Q: The target is an EthD domain-containing protein from Actinomycetes.

Target sequence: MPKLIGLFHRKDGLSAAEFRDYYENHHAPFAMSHFAHLFASYTRNYVDAPYADDGAPSHHDGVDVVTEIVFHDESAMHEMFAMAEQDPSLRGAIAADEAAFMNREANRILLVTDHESSAGPGPAEY

Starting minibinder: MRRRELSFREILIVLALLDKILYAYVQYRRNVAADGDGEDSKRKRRWYLDIIEINLEVLEEILA

Modelled complex:
């Protein structure tokens, strides 16, 4: 299943809570209203704290959310891109909504191939 | 330029734009009514006005 990763940055001056609340209450529902039939999953991972390999605190790198979209198949992914490319009103509305709460110049979109290991046994239930 | 009719998808987009405009207007009015005078309150008012302006610009383009 194809996967898209968005590395997104909050608009200058917004708090993390304002950014999260806008994404969850306005932007994500807007995206779902147009694209939900194409998504196998749609996940927003809000960054609580950066992690450093040496255990020292690290500087936040400016990424406020890691968004994951899993499409049902290649056709579903291509349809989403085609819809935005072929519909100026939809593209404009998406861009405007992103500009309301994101720093779009800093945003990065990555098309990825995911590889998964088998899950371990869970903790024993008490 | 050709006269164009709004498709069903365009109607859904317009409704979403209006919802965001209404949301931002209500938040702006609540912020003003709370009588906040700090820089944080002023920043939020500007943000709500920006949301209104951005969505109105798209709406105008769609309805033109």
């Amino acid at each position: 299943m194809p996967k898209l990763i968005g590395l997104f940055h909050r608009k200058d001056g917004l708090s993390a809570a304002e950014f999260r609340d806008y994404y969850e209450n306005h932007h994500a529902p807007f995206a779902m209203s147009h694209f939900a039939h194409l998504f196998a999953s749609y996940t927003r991972n809000y960054v609580d704290a950066p992690y450093a390999d040496d255990g020292a605190p690290s500087h936040h790198d400016g990424v406020d959310v890691v968004t994951e979209i899993v499409f049902h198949d290649e056709s579903a992914m291509h349809e989403m891109f085609a819809m935005a490319e072929q519909d100026p009103s939809l593209r404009g509305a998406i861009a405007a909504d992103e500009a309301a709460f994101m720093n779009r110049e800093a945003n990065r979109i990555l098309l990825v191939t995911d590889h998964e290991s088998s899950a371990g046994p869970g903790p024993a239930e008490y | 330029m050709r006269r164009r009719e709004l498709s069903f998808r365009e109607i859904l987009i317009v409704l979403a734009l209006l919802d965001k405009i209404l949301y931002a207007y209500v938040q702006y009015r609540r912020n003003v009514a709370a009588d906040g005078d700090g820089e944080d309150s002023k920043r939020k008012r500007r943000w709500y006005l920006d949301i209104i302006e951005i969505n109105l610009e798209v709406l105008e383009e769609i309805l033109a």

All structures and binding effects here are predictions from modelled interfaces, not measurements.

What does the first trial, I13Y in the binder's first helix, do?

A: Predicted affinity falls sharply. Ile13 rests against the target's His34, Ser89 and Leu90. Tyrosine keeps these contacts and hydrogen-bonds to Asp87, but the binder's Val58 loses the target's Ala93, so the larger ring may disturb the fit. The starting design remains the baseline.

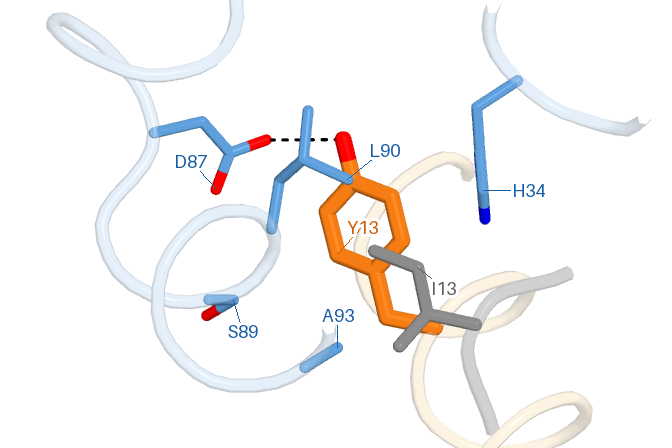
I13Y near the target's His34, Asp87, Ser89 and Leu90, with the old side chain gray, the new one orange and target residues blue. Here and below, any dashes link polar atoms that lie close in one sampled model; only those that persist from model to model count as bonds in the text.

Q: What about R4K, in the binder's opening loop?

A: Predicted affinity is essentially unchanged. Neither side chain makes lasting contact with the target, and the baseline stays.

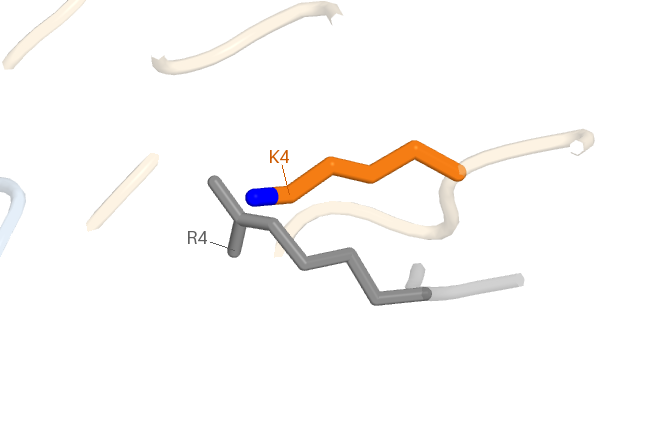
R4K, with the old binder overlaid on the new pose and no target residue nearby.

Q: And E10Q with K20R, both in the first helix?

A: The predicted effect is neutral, so neither is kept. Either residue at position 10 only grazes the target's Ser89. Arg20 preserves lysine's salt bridge to the target's Asp97, trading contact with Phe30 for a hydrogen bond to Ala93's backbone.

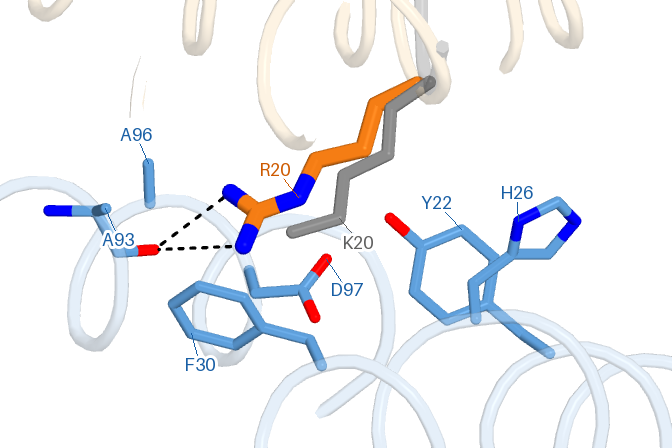
K20R near the target's Phe30, Ala93 and Asp97.

Q: What happens with I51K and I54K in the second helix?

A: Predicted affinity decreases steeply, and both are dropped. Ile51 lies against the target's Tyr22, and Ile54 against Ala96 and Ala99. With the lysines, the binder cannot be placed reliably. Burying charges against this largely nonpolar surface is plausibly costly.

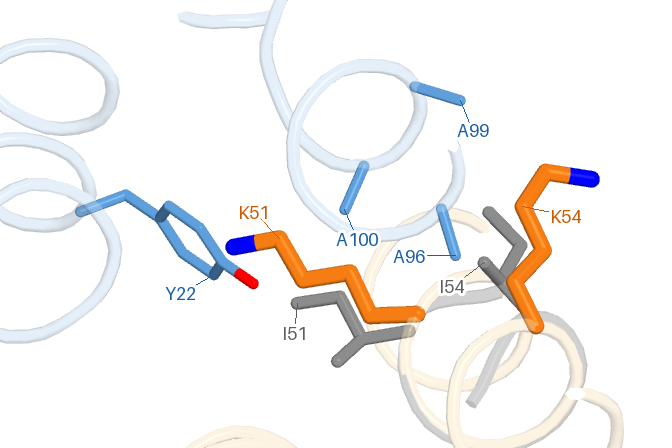
I51K and I54K near the target's Tyr22, Ala96, Ala99 and Ala100.

Q: And I54L alone?

A: Predicted affinity rises, making this the new baseline. The side chain's contacts shift from the target's Ala96 and Ala99 to Ala99 and Ala100. The binder's Leu17 also reaches Ala93, although Lys20 loses its salt bridge. Leucine branches farther from the backbone, which may fit these small alanines better.

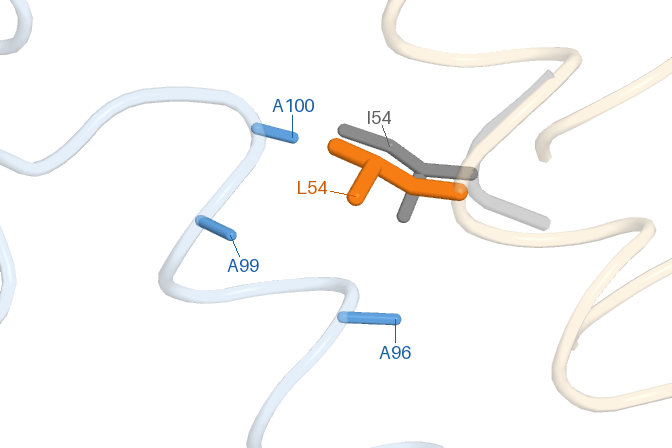
I54L beside the target's Ala96, Ala99 and Ala100.

Q: How do I51V and I62R, both in the second helix, fare?

A: The predicted effect is strongly negative, and neither is retained. Val51 still meets the target's Tyr22, and Arg62 adds a hydrogen bond to isoleucine's contact with Ser89, but the binder's Trp47 loses Lys11. A long, charged residue may suit position 62 poorly, though this trial cannot separate the substitutions.

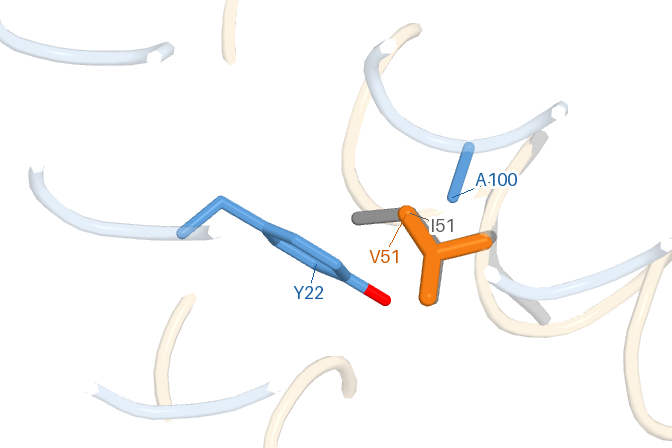
I51V near the target's Tyr22 and Ala100.

Q: What about R9F in the first helix with K44R in the second?

A: Predicted affinity falls, so the baseline holds. Arg9 brushes the target's His34, Met83 and Asp87, whereas phenylalanine finds no steady partner. Arg44 turns a glancing contact with the target's Glu18 into a salt bridge, while Trp47 loses Lys11. Removing the positive charge near Asp87 might contribute, but the cause is unresolved.

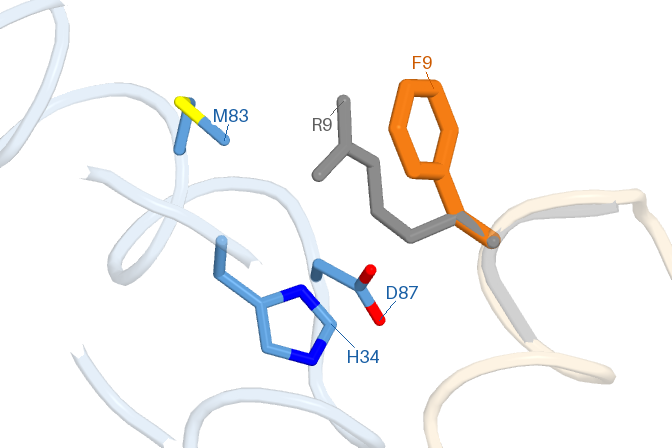
R9F near the target's His34, Met83 and Asp87.

Q: And E10K with W47Y, in the second helix?

A: Predicted affinity decreases, and both are discarded. Position 10 still just skims the target's Ser89. Trp47 spans the target's Lys11, Leu14, Glu18 and Tyr22 and hydrogen-bonds to Ala100's backbone, while tyrosine retains only Leu14. Losing the broad indole ring is the likelier cause, despite new polar contacts elsewhere.

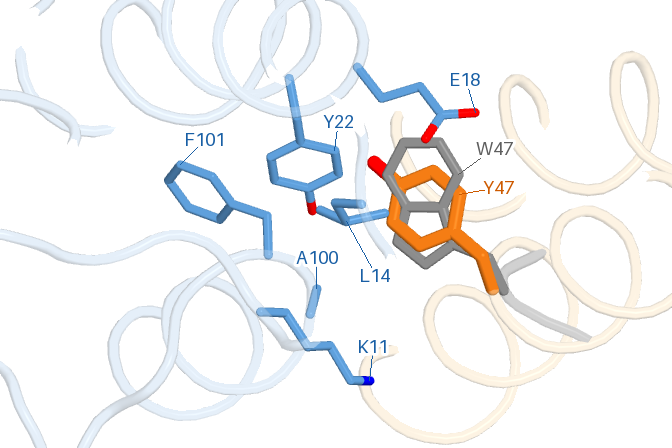
W47Y among the target's Lys11, Leu14, Glu18, Tyr22 and Ala100.

Q: What comes of A16D and Y23M in the first helix?

A: The predicted effect is positive, and both join the baseline. Asp16 keeps alanine's contact with the target's Phe30 and adds a hydrogen bond to His34. Met23, like tyrosine, leans on His26. The binder's Lys20 regains its Asp97 salt bridge and bonds to His26's backbone. These polar links may explain the gain, but neither substitution can be credited alone.

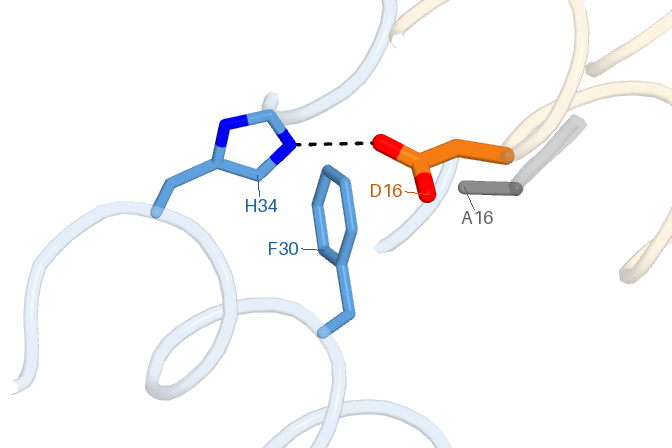
A16D beside the target's Phe30 and His34.

Q: What does M23W do?

A: Predicted affinity holds about level, so methionine stays. Tryptophan adds contact with the target's Tyr22 and a hydrogen bond to His26, but the binder's Lys20 loses its salt bridge and backbone bond. The gains and losses may cancel.

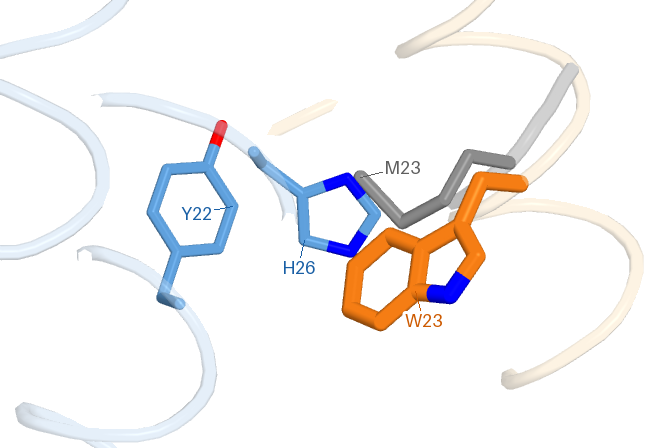
M23W beside the target's Tyr22 and His26.

Q: And M1G, at the binder's tip, with I51V?

A: The predicted effect is negligible, and the baseline stands. Position 1 has no stable target contact either way. Position 51 exchanges the target's Tyr22 for Ala100, another partner suited to a nonpolar side chain.

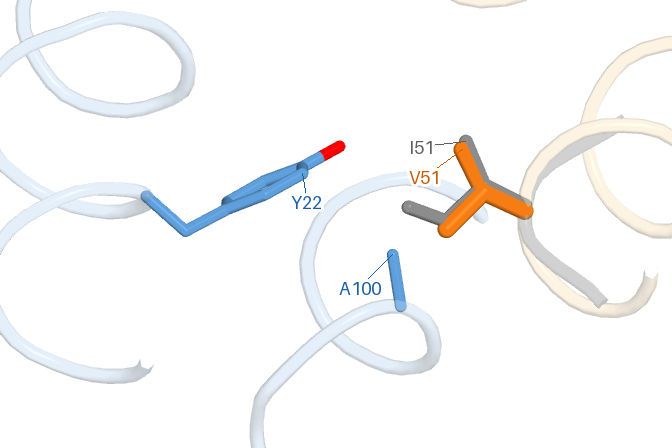
I51V near the target's Tyr22 and Ala100.

Q: How about L15A in the first helix and N55H in the second?

A: Predicted affinity hardly moves, and neither is adopted. Leu15, Ala15 and Asn55 all lack steady target contacts. His55 reaches the target's Ala96 and hydrogen-bonds to Asp97, while Lys20 shifts from Phe30 to His26. The added contacts bring no evident benefit.

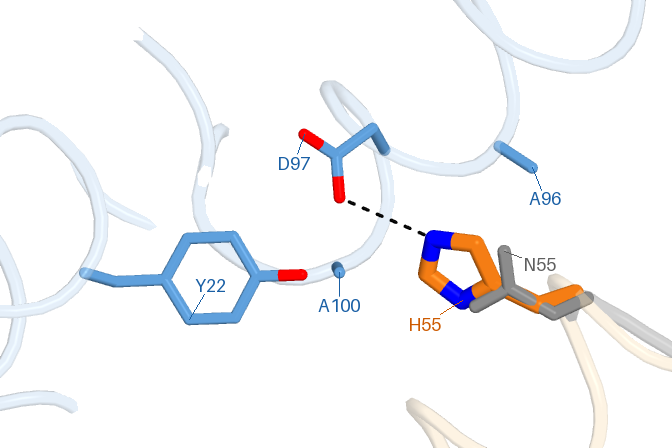
N55H near the target's Ala96 and Asp97.

Q: What happens when I13Y is paired with K44R?

A: Predicted affinity falls, and the baseline is kept. Arg44, like lysine, only brushes the target's Glu18. Tyr13 adds His34 and an Asp87 hydrogen bond to isoleucine's Ser89 and Leu90 contacts, but the binder's Leu17 loses Ala93. Together with the first trial, this suggests the ring is too bulky.

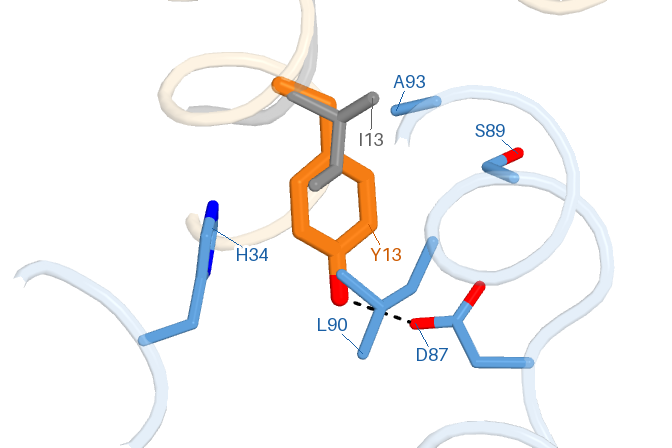
I13Y near the target's His34, Asp87, Ser89 and Leu90.

Q: And E10L?

A: There is no appreciable change in predicted affinity, so Glu10 remains. Both side chains merely graze the target's Ser89, probably leaving leucine little surface to bury.

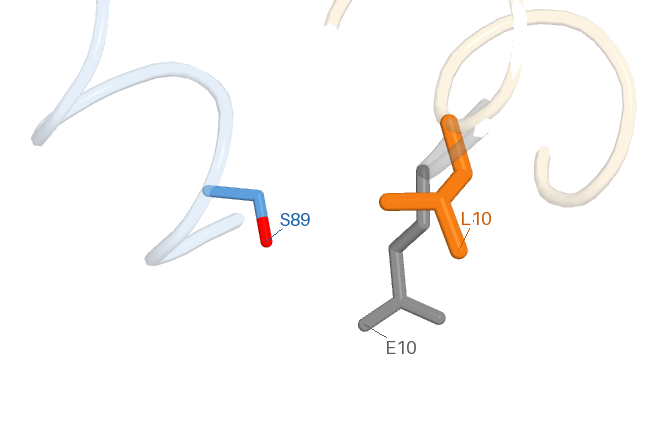
E10L near the target's Ser89.

Q: What about E10D with I62L?

A: The predicted effect is neutral, and neither carries forward. Leu62 preserves isoleucine's nonpolar contact with the target's Ser89. Asp10, replacing a glutamate that skims Ser89, sits near the target's like-charged Asp87 without an apparent net penalty.

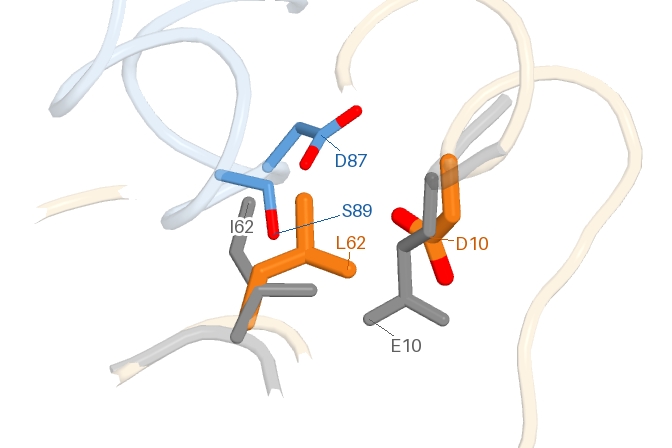
E10D and I62L near the target's Asp87 and Ser89.

Q: And E10K with K20L?

A: Predicted affinity decreases, so both are dropped. Position 10 remains marginal. Leu20 touches the target's Tyr22 and His26, but gives up lysine's Phe30 contact, Asp97 salt bridge and bond to His26's backbone. Those losses are the likelier explanation, although E10K is never tested alone.

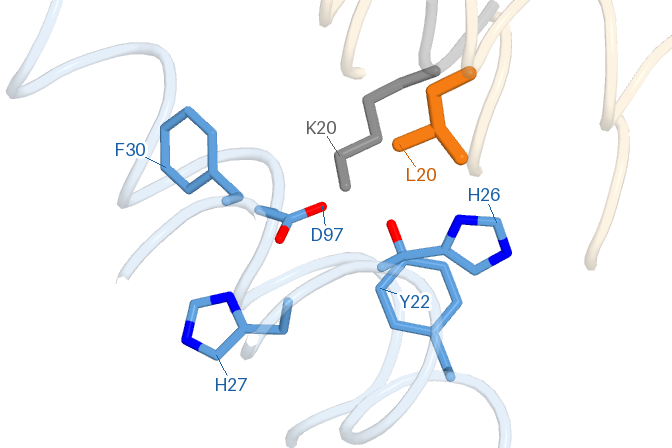
K20L among the target's Tyr22, His26, Phe30 and Asp97.

Q: What does I51V do by itself?

A: Predicted affinity stays about the same, and Ile51 is retained. Valine again meets the target's Ala100 instead of Tyr22. This tolerance points toward I62R as the cause of their earlier joint decline, though the baseline has since changed.

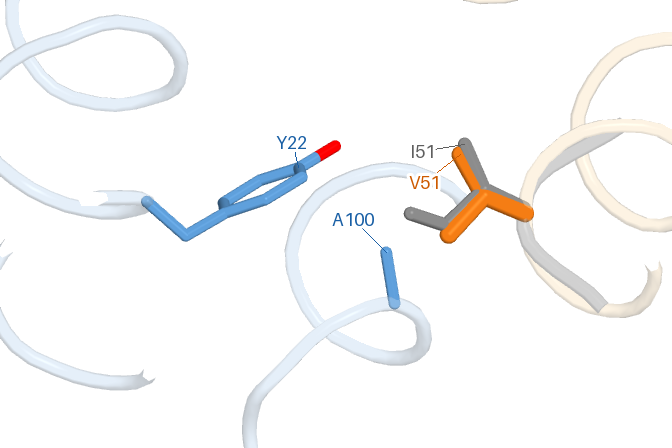
I51V alone, near the target's Tyr22 and Ala100.

Q: And R9Q with M23L?

A: The predicted effect is roughly nil, leaving the baseline in place. Gln9 replaces arginine's salt bridge to the target's Asp87 with glancing contacts, Leu23 loosens the contact with His26, and Lys20 loses its backbone bond. The Asp87 bridge therefore appears dispensable.

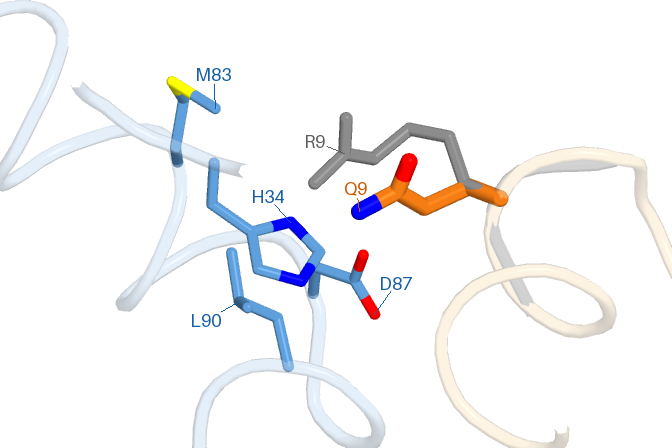
R9Q near the target's His34, Met83, Asp87 and Leu90.

Q: Which design is best overall?

A: The one carrying A16D, Y23M and I54L, whose predicted affinity is far above that of the start.

Final sequence: MRRRELSFREILIVLDLLDKILMAYVQYRRNVAADGDGEDSKRKRRWYLDIIELNLEVLEEILA

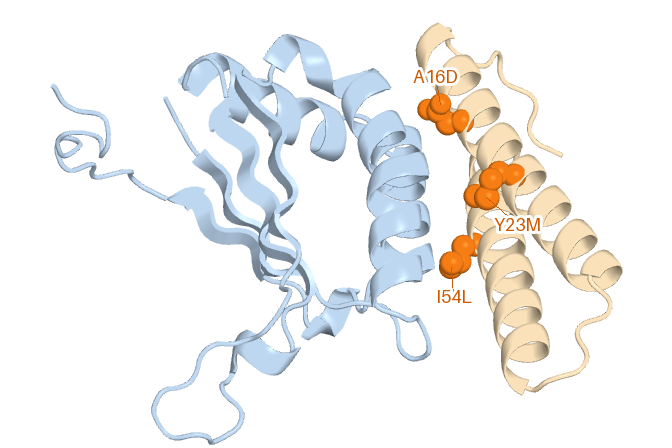
The final complex, with the target pale blue, the binder pale orange and side chains that differ from the start as orange spheres.

Q: What does this target want from a binder?

A: In the binder's first helix, the predictions favor compact, nonpolar Ile13 against the target's Ser89 and Leu90, and a long, positive side chain at position 20, lysine or arginine, near Asp97. Asp16, bonding to the target's His34, is favored in combination with Met23, though position 23 also tolerates tryptophan and leucine.

In the second helix, they favor broad Trp47 across the target's Lys11, Leu14, Glu18 and Tyr22, and aliphatic residues beyond it: isoleucine or valine at 51, leucine at 54 against the target's alanines, and isoleucine or leucine at 62. The binder's Arg43 pairs with Glu18 and its Val58 meets Gly92, but neither is varied.

The predictions disfavor tyrosine at 13 and lysines at 51 and 54 together. Paired substitutions also caution against Phe9, Leu20, Tyr47 and Arg62 in the binder. An added hydrogen bond or salt bridge does not reliably raise predicted affinity, and preserving the nonpolar fit appears to matter more.